The target is a galectin from Ranoidea: MAADGVVLNHLNLQSGHCVEVKAIIPEGCKGFAINLGKDHKNYLLHFNARFDLHGDTHKIVCNSKEDNAWGVEQRESFFPFQEGSETSICFKYDKDKINVQLSSGENFSFPARFPSDVISFLSLEGIQLKCLTLE

The starting binder is a nanobody (VHH), numbered sequentially along its chain: QVQLVESGGGLVQAGGSLRLSCTASGYIFRIYFMAWYRQAPGKERELVAAIQGDGSTDYADSVKGRFTISRDNTKNTVSLQMDSLKPEDTAVYYCNALIGSSSRLRIDAFWGQGTQVTVSS

Modelled complex:
């Protein structure tokens, strides 16, 4: 399988630390995803913003993937994204969960469904990375 | 200031070969990711090949077995060897890199200006 965009295999995001993803949402974007985990088969978090995708309109749908098997979806009630706009999303890893902070002020958490000492993998789908800031 | 400079594009007949090169210059603490993208007229830009800081590689299905990405860390250079070229490979090829500056906490994306590859039948 060819990569759809940015893949980092050596992101050293340890518990208590965060990564800020600044990116541009393309015009005409149907959806984008930011994946954090161990590798392409093991996501602690699949953050999927759906403009018009899989029957969803303006919906944030999060999930985990473990040994290439998807877990149970978690859906949010807000959607502060616009096509063609820049966005910033902060992910803070706290061993039992990932806290997500959107630049518009909304926040939520997603449970860490399998153990990981560090988040070593980050990938982007359907969105253009500008920079990553790690703390 | 970091800059990416591509070279090696040109005109070649189908079945031929080209080697693209992209060199990162400026204050570079670490290169985390380098890739080649391409954009054909009337189409969206697509990933062609990528190489991670650890040397692991990934390729678009359409170029597997024909293209080889490689990296020279001593020169901050990524190359794309393109063999068995087809007219469908005609596009502007863009170098992309994720580079850490003197701040270990920030990784920025950079793009080159592009180099034209034209494959005639």
């Amino acid at each position: 399988m060819a990569a759809d965009g940015v893949v980092l295999n050596h992101l050293n995001l340890q518990s208590g630390h965060c990564v800020e993803v600044k990116a541009i949402i393309p015009e005409g974007c149907k959806g984008f995803a930011i994946n954090l985990g161990k590798d392409h088969k093991n996501y602690l978090l699949h953050f999927n913003a759906r403009f018009d995708l899989h029957g969803d309109t303006h919906k944030i749908v999060c999930n985990s993937k473990e040994d290439n098997a998807w877990g149970v979806e978690q859906r949010e009630s807000f959607f502060p994204f616009q096509e063609g706009s820049e966005t910033s999303i902060c992910f803070k890893y706290d061993k039992d969960k990932i806290n997500v902070q959107l630049s518009s002020g909304e926040n939520f958490s997603f449970p860490a469904r399998f153990p990981s000492d560090v988040i070593s993998f980050l990938s982007l789908e359907g969105i253009q990375l500008k920079c990553l800031t790690l703390e | 200031q970091v800059q990416l400079v591509e070279s090696g594009g040109g005109l070649v007949q189908a079945g031929g070969s080209l080697r693209l090169s992209c060199t990162a210059s400026g204050y570079i603490f670490r290169i985390y990711f380098m890739a080649w993208y391409r954009q054909a007229p009337g189409k969206e830009r697509e990933l062609v090949a990528a190489i991670q800081g650890d040397g692991s590689t990934d390729y678009a299905d359409s170029v597997k077995g024909r293209f080889t990405i490689s990296r020279d860390n001593t020169k901050n250079t990524v190359s794309l060897q393109m063999d068995s070229l087809k007219p469908e490979d005609t596009a502007v090829y863009y170098c992309n890199a994720l580079i850490g500056s003197s701040s270990r906490l920030r990784i920025d994306a950079f793009w080159g200006q592009g180099t034209q590859v034209t494959v005639s039948s």

Every structure and outcome here comes from computational prediction, and none has been measured in an experiment.

The first variant makes D54→E in the binder's CDR2, where the aspartate lies against target H10 and hydrogen bonds to it. Computed binding is essentially unchanged, so the starting design remains the incumbent, the best design so far and the base for further mutations. The longer glutamate still meets H10 but loses the hydrogen bond, which suggests that this bond contributes little.

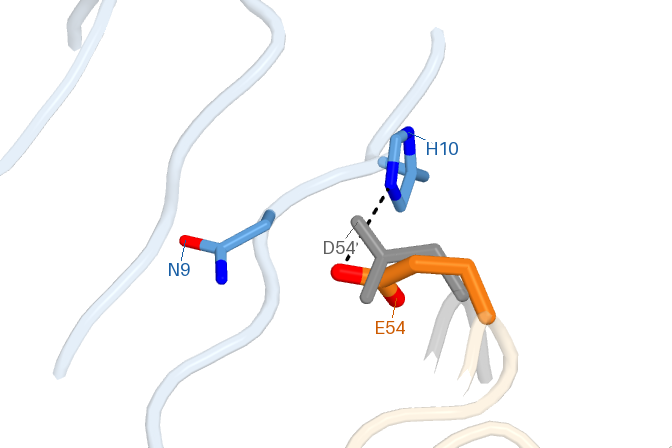
D54→E is shown beside target N9 and H10, with the old side chain gray, the new one orange and target residues blue. Throughout, dashed lines are the polar contacts of just the one model drawn; a bond that most other predictions lack is treated as absent in the text.

The next variant combines D58→L, L105→G and D108→K. D58 contacts target A2, L105 meets target L134 through both side chain and backbone, and D108 grazes target K130 and C131. The combination scores below the incumbent. L58 only brushes target V7, G105 keeps just the backbone hydrogen bond, and K108 rests on C131. Binder R106 also ends up near target K22, so charge repulsion may contribute, though no single mutation can be blamed.

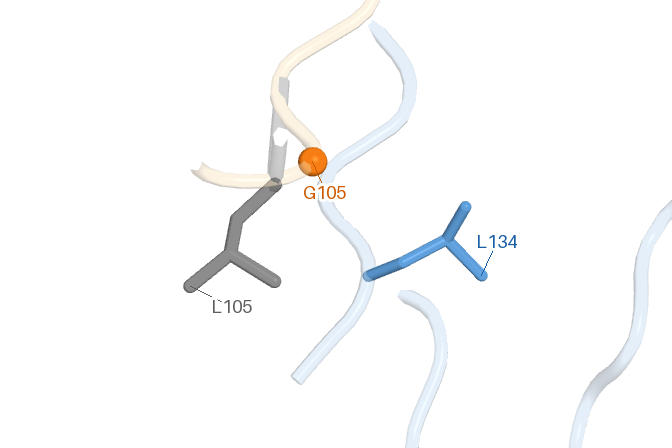
L105→G is shown with target L134.

R106→F replaces a CDR3 arginine that only skims target C131, L132 and T133. Computed binding goes down sharply, and the binder can no longer be placed reliably. Such light contacts do not explain the loss, though the position may need a flexible, polar side chain.

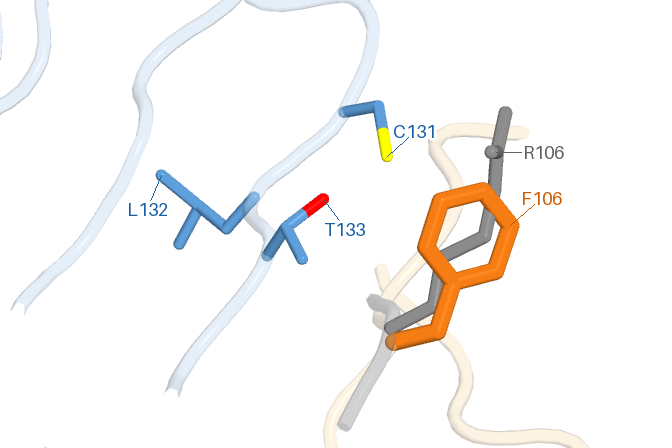
R106→F appears alongside target C131, L132 and T133.

L98→Q, R106→L and I107→L alter CDR3 together. L98 sits against target V6, L8 and L129, R106 lightly touches the target's terminal strand, and I107 contacts target L132 and L134 while pairing with the L132 backbone. This is a far poorer predicted binder, with no dependable pose. Putting a polar amide into a hydrophobic patch is one plausible cause, and losing the arginine is another.

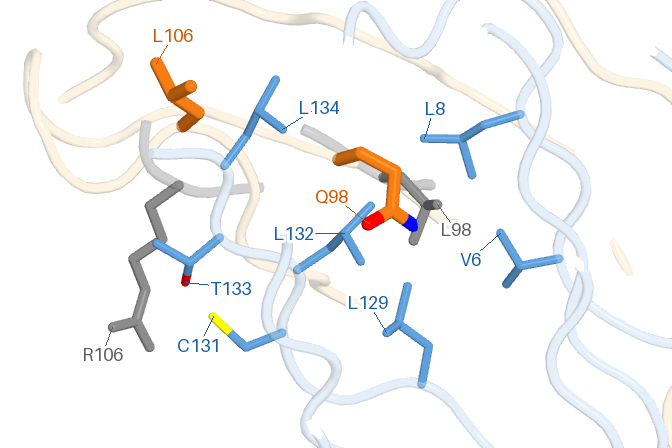
L98→Q and R106→L are drawn with target V6, L8, L129 and C131 through L134.

Another variant joins F33→M with R106→F and I107→S. F33, in CDR1, covers target V6 and V7, while the other two residues run along the target strand around L132. It scores far below the incumbent, and its placement is uncertain. Since R106→F does this alone, little can be learned about its companions.

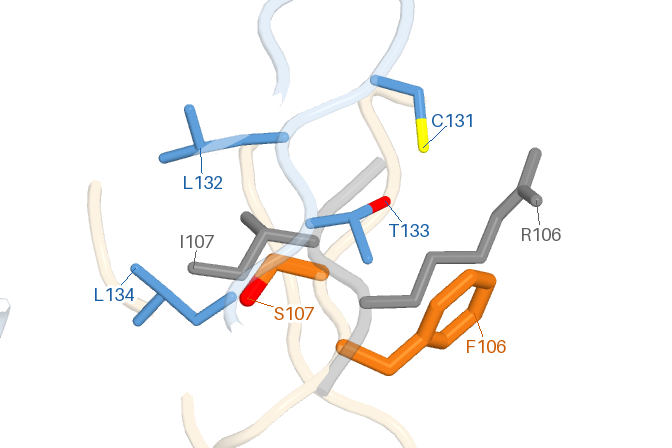
I107→S and R106→F are shown along target C131 through L134.

F33→I, I107→M and A109→E change the residue over target V6 and V7 and two residues whose backbones pair with target L132 and K130. The set is computed to be strongly unfavorable. No trustworthy complex emerges, perhaps because both of these target segments are disturbed at once.

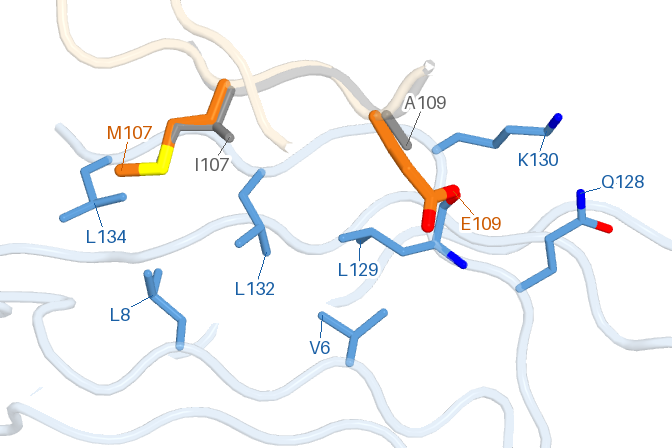
I107→M and A109→E appear with target residues including L129, K130, L132 and L134.

D58→F puts an aromatic ring where the CDR2 aspartate touches target A2. The variant scores level with the incumbent and is not kept. F58 finds no lasting partner, and binder Q52 trades its hydrogen bond to the target V7 backbone for simple contact. In this pose, position 58 appears peripheral.

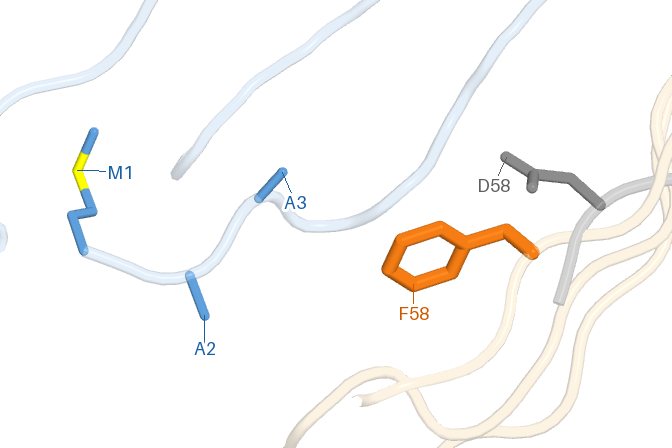
D58→F is shown near target M1, A2 and A3.

I107→Y enlarges the CDR3 side chain that lies against target L132 and L134. Computed binding goes up, and this variant becomes the incumbent. Y107 keeps the backbone bond to L132 without the isoleucine's side-chain packing, and the binder shifts. Its Y32 now reaches target L134, F33 leaves target V6 for L8, and framework Y37 hydrogen bonds to the target V7 backbone, while Q52 and D54 lose their hydrogen bonds. The gain probably comes from this reseating.

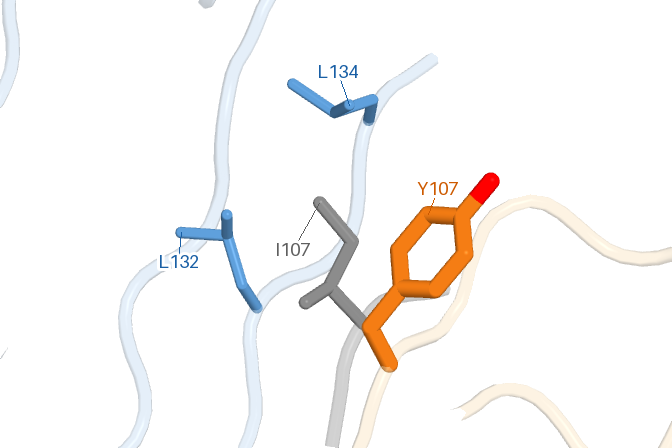
I107→Y is drawn with target L132 and L134.

On the new incumbent, L98→Q alone replaces the leucine nestled against target L8 and L129. The result is a much poorer predicted binder that has no settled pose. Glutamine is similar in size but polar, so this patch likely needs a hydrocarbon partner.

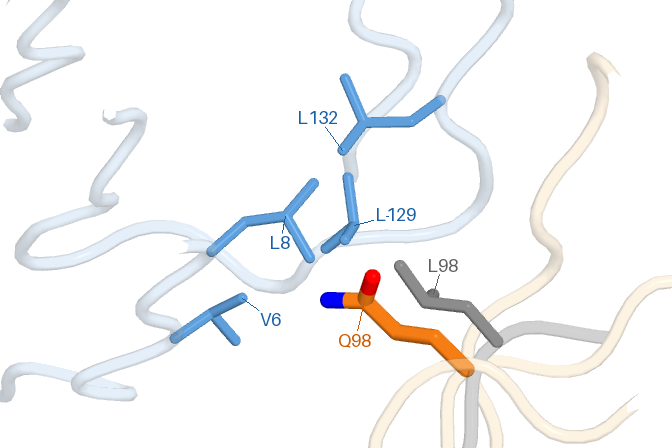
L98→Q appears among target V6, L8, L129 and L132.

L105→I swaps in an isomer where the leucine leans on target L134 and bonds to its backbone. The mutation is computed to be unfavorable. I105 retains the backbone bond, but its side chain meets target T133 instead. Branching close to the backbone may fit this spot awkwardly.

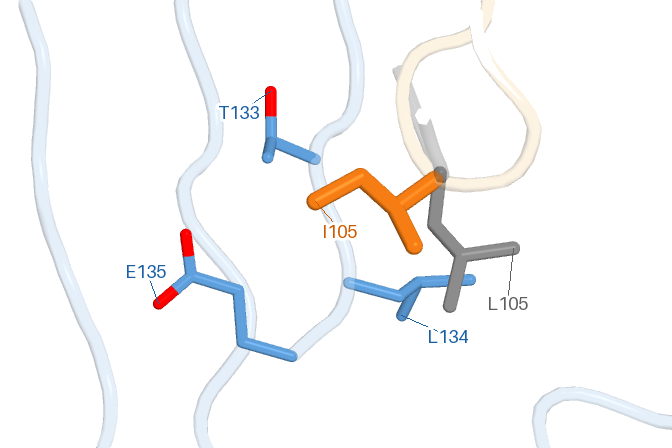
L105→I is shown with target T133, L134 and E135.

L105→G removes that same side chain from its place against target L134. Computed binding holds steady, and the incumbent stays. Glycine preserves the backbone bond, suggesting that strand pairing matters more here than leucine packing, and that the isoleucine introduces a penalty of its own.

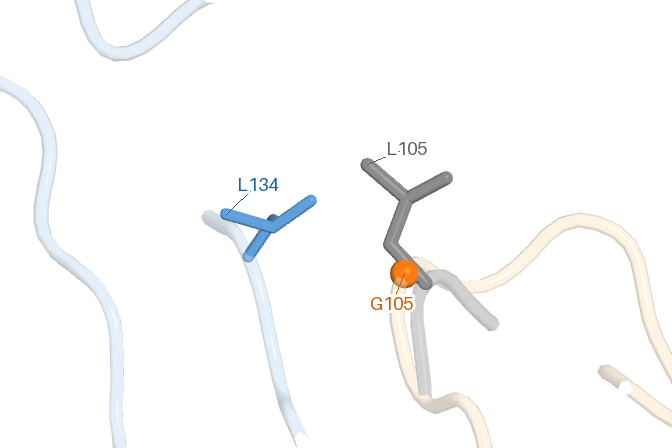
L105→G is drawn beside target L134.

F29→L, S101→T and D108→Y come as a group. Neither F29 nor S101 has a consistent target contact, and D108 just reaches target K130 and C131. The variant scores about the same as the incumbent and is set aside. L29 and T101 stay out of the interface, Y108 settles on C131, and binder R106 gains a hydrogen bond to target T133. Added contacts thus need not improve predicted binding.

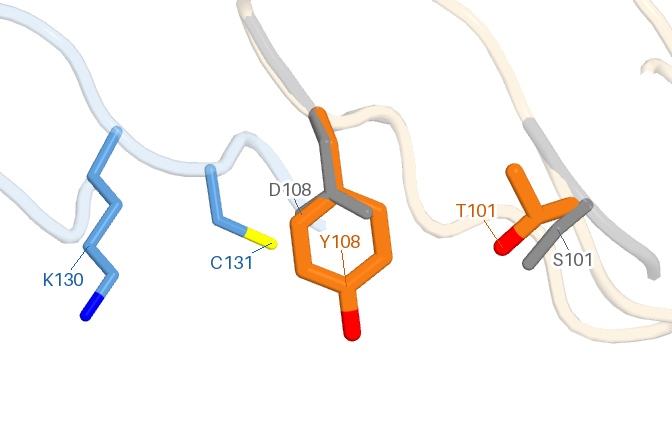
D108→Y and S101→T are shown with target K130 and C131.

D108→G strips away the aspartate that brushes target K130 and C131. The mutation is computed to be neutral and is not carried forward. Glycine touches the same residues just as faintly, so the negative charge seems dispensable despite the nearby lysine.

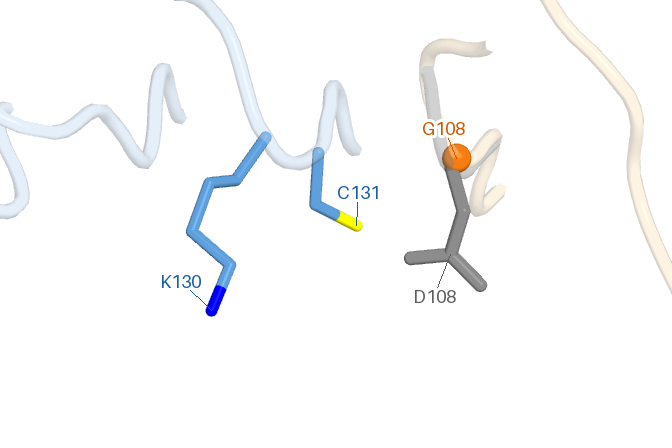
D108→G appears next to target K130 and C131.

Y32→R, Y107→S and D108→G are then combined. Y32 spans target L8 and L134, Y107 pairs with the target L132 backbone, and D108 makes only glancing contact. Computed binding goes down steeply, leaving no clear pose. As D108→G is tolerated alone, the likelier causes are a charge placed against two leucines, the loss of bulk at 107, or both.

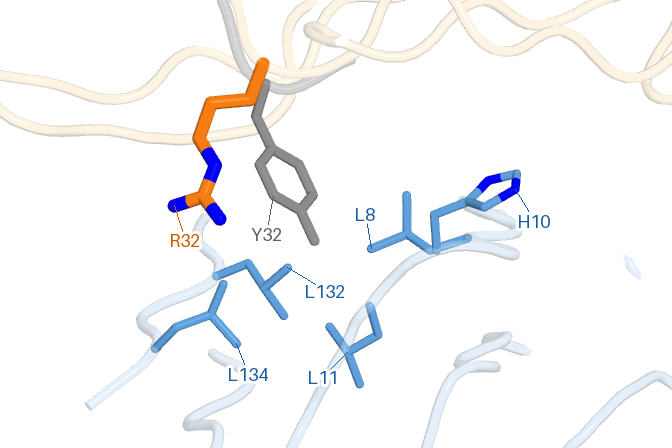
Y32→R is shown with target L8, H10, L11, L132 and L134, with the variant laid onto the incumbent's pose.

F33→V shrinks the CDR1 residue resting on target L8. This variant scores far above the incumbent and replaces it. Valine hardly reaches L8, so its own contacts do not explain the gain. Possibly the ring crowds the shifted interface, and a smaller hydrophobic side chain lets its neighbors seat better.

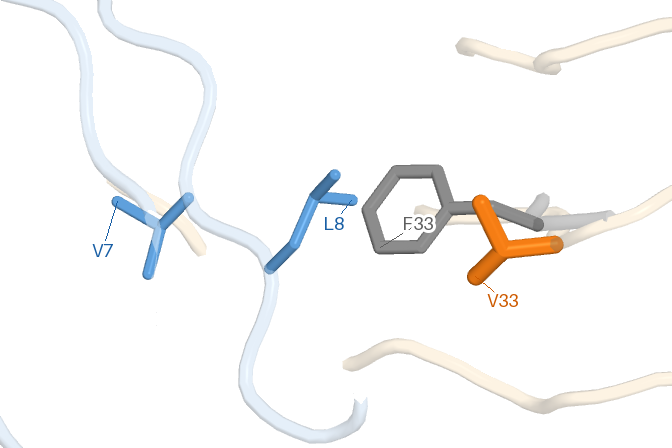
F33→V is drawn with target V7 and L8.

D58→F is tried on this background, where the aspartate now contacts target N9. It is computed to be highly unfavorable. F58 lies on target V7 and the binder moves: Y32 and V33 gain contact with target L8, but Y32 leaves target L134, and Y37 loses both target V6 and its bond to the V7 backbone. The ring seems to draw the binder out of its seat, which would explain why a mutation tolerated in the starting pose is costly here.

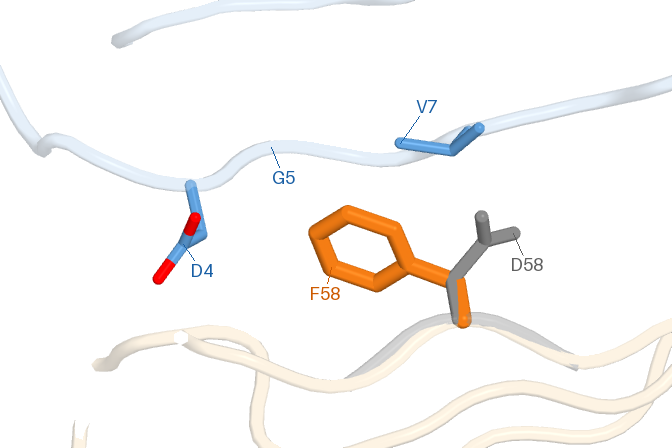
D58→F is shown with target D4, G5 and V7, with the old binder laid onto the new pose.

T57→L, Y107→F and D108→Y are made together. T57 grazes target H10, Y107 bonds to the target L132 backbone, and D108 skims target K130 and C131. The variant is a better predicted binder and becomes the incumbent. L57 and F107 keep their predecessors' contacts, while Y108 lies against C131. Binder Y32 adds contact with target L8, and L98 with target L132. Binder R106 hydrogen bonds to target T133 and no longer sits near target K22. Closer packing and less repulsion may both help, but no mutation is isolated, and D108→Y also appears in an earlier neutral variant.

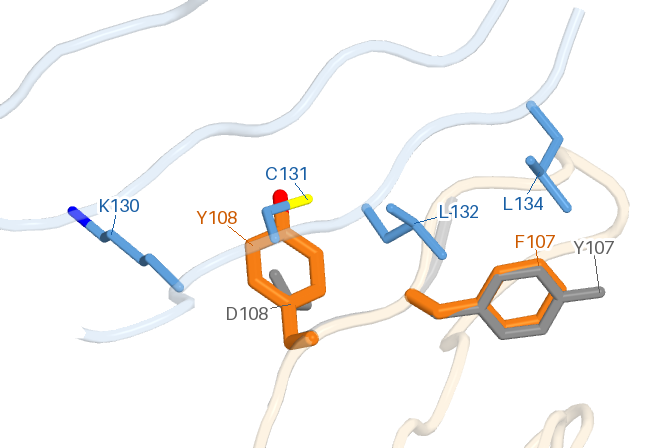
Y107→F and D108→Y appear with target K130, C131, L132 and L134.

Y108→F takes the hydroxyl off the ring that covers target C131. Computed binding barely moves, and the incumbent keeps its tyrosine. Phenylalanine makes the same contact, so the hydroxyl probably adds little.

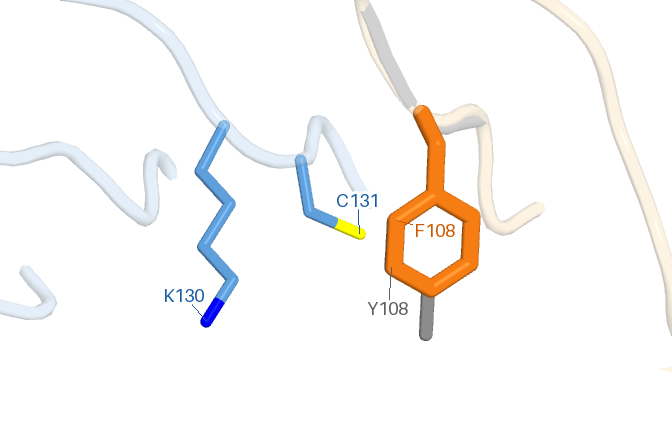
Y108→F is shown beside target K130 and C131.

The best design overall carries F33→V, T57→L, I107→F and D108→Y. It has a confidently modelled interface and is a far better predicted binder than the start: QVQLVESGGGLVQAGGSLRLSCTASGYIFRIYVMAWYRQAPGKERELVAAIQGDGSLDYADSVKGRFTISRDNTKNTVSLQMDSLKPEDTAVYYCNALIGSSSRLRFYAFWGQGTQVTVSS

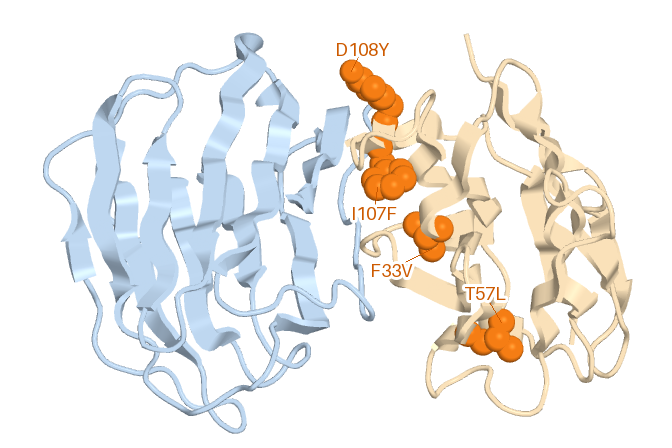
The whole final complex is shown with the target pale blue, the binder pale orange and side chains that differ from the start as orange spheres.

The predictions favor a binder whose CDR3 pairs with the target's terminal strand, with the backbones of binder 105, 107 and 109 bonding to target L134, L132 and K130, respectively. Along that stretch they favor arginine at 106 and an aromatic residue at 107. Position 108 is permissive, with either tyrosine or phenylalanine able to cover target C131, and 105 accepts leucine or glycine.

Beside the strand, the preferred design covers the target's hydrophobic patch with L98 on target L8, L129 and L132, Y32 on target L8 and L134, and a small valine at 33. Framework Y37, L47 and W111 hold the target's N-terminal segment from A3 to V7, while binder Q52, S56 and D58 give target N9 and H10 polar surroundings.

The predictions argue against glutamine at 98, phenylalanine at 106, isoleucine at 105 and, once D58 lies against target N9, phenylalanine at 58. Arginine at 32 and serine at 107 are also suspect, though they are tested only in combinations. A mutation computed to be harmless in one pose deserves another check whenever the binder shifts.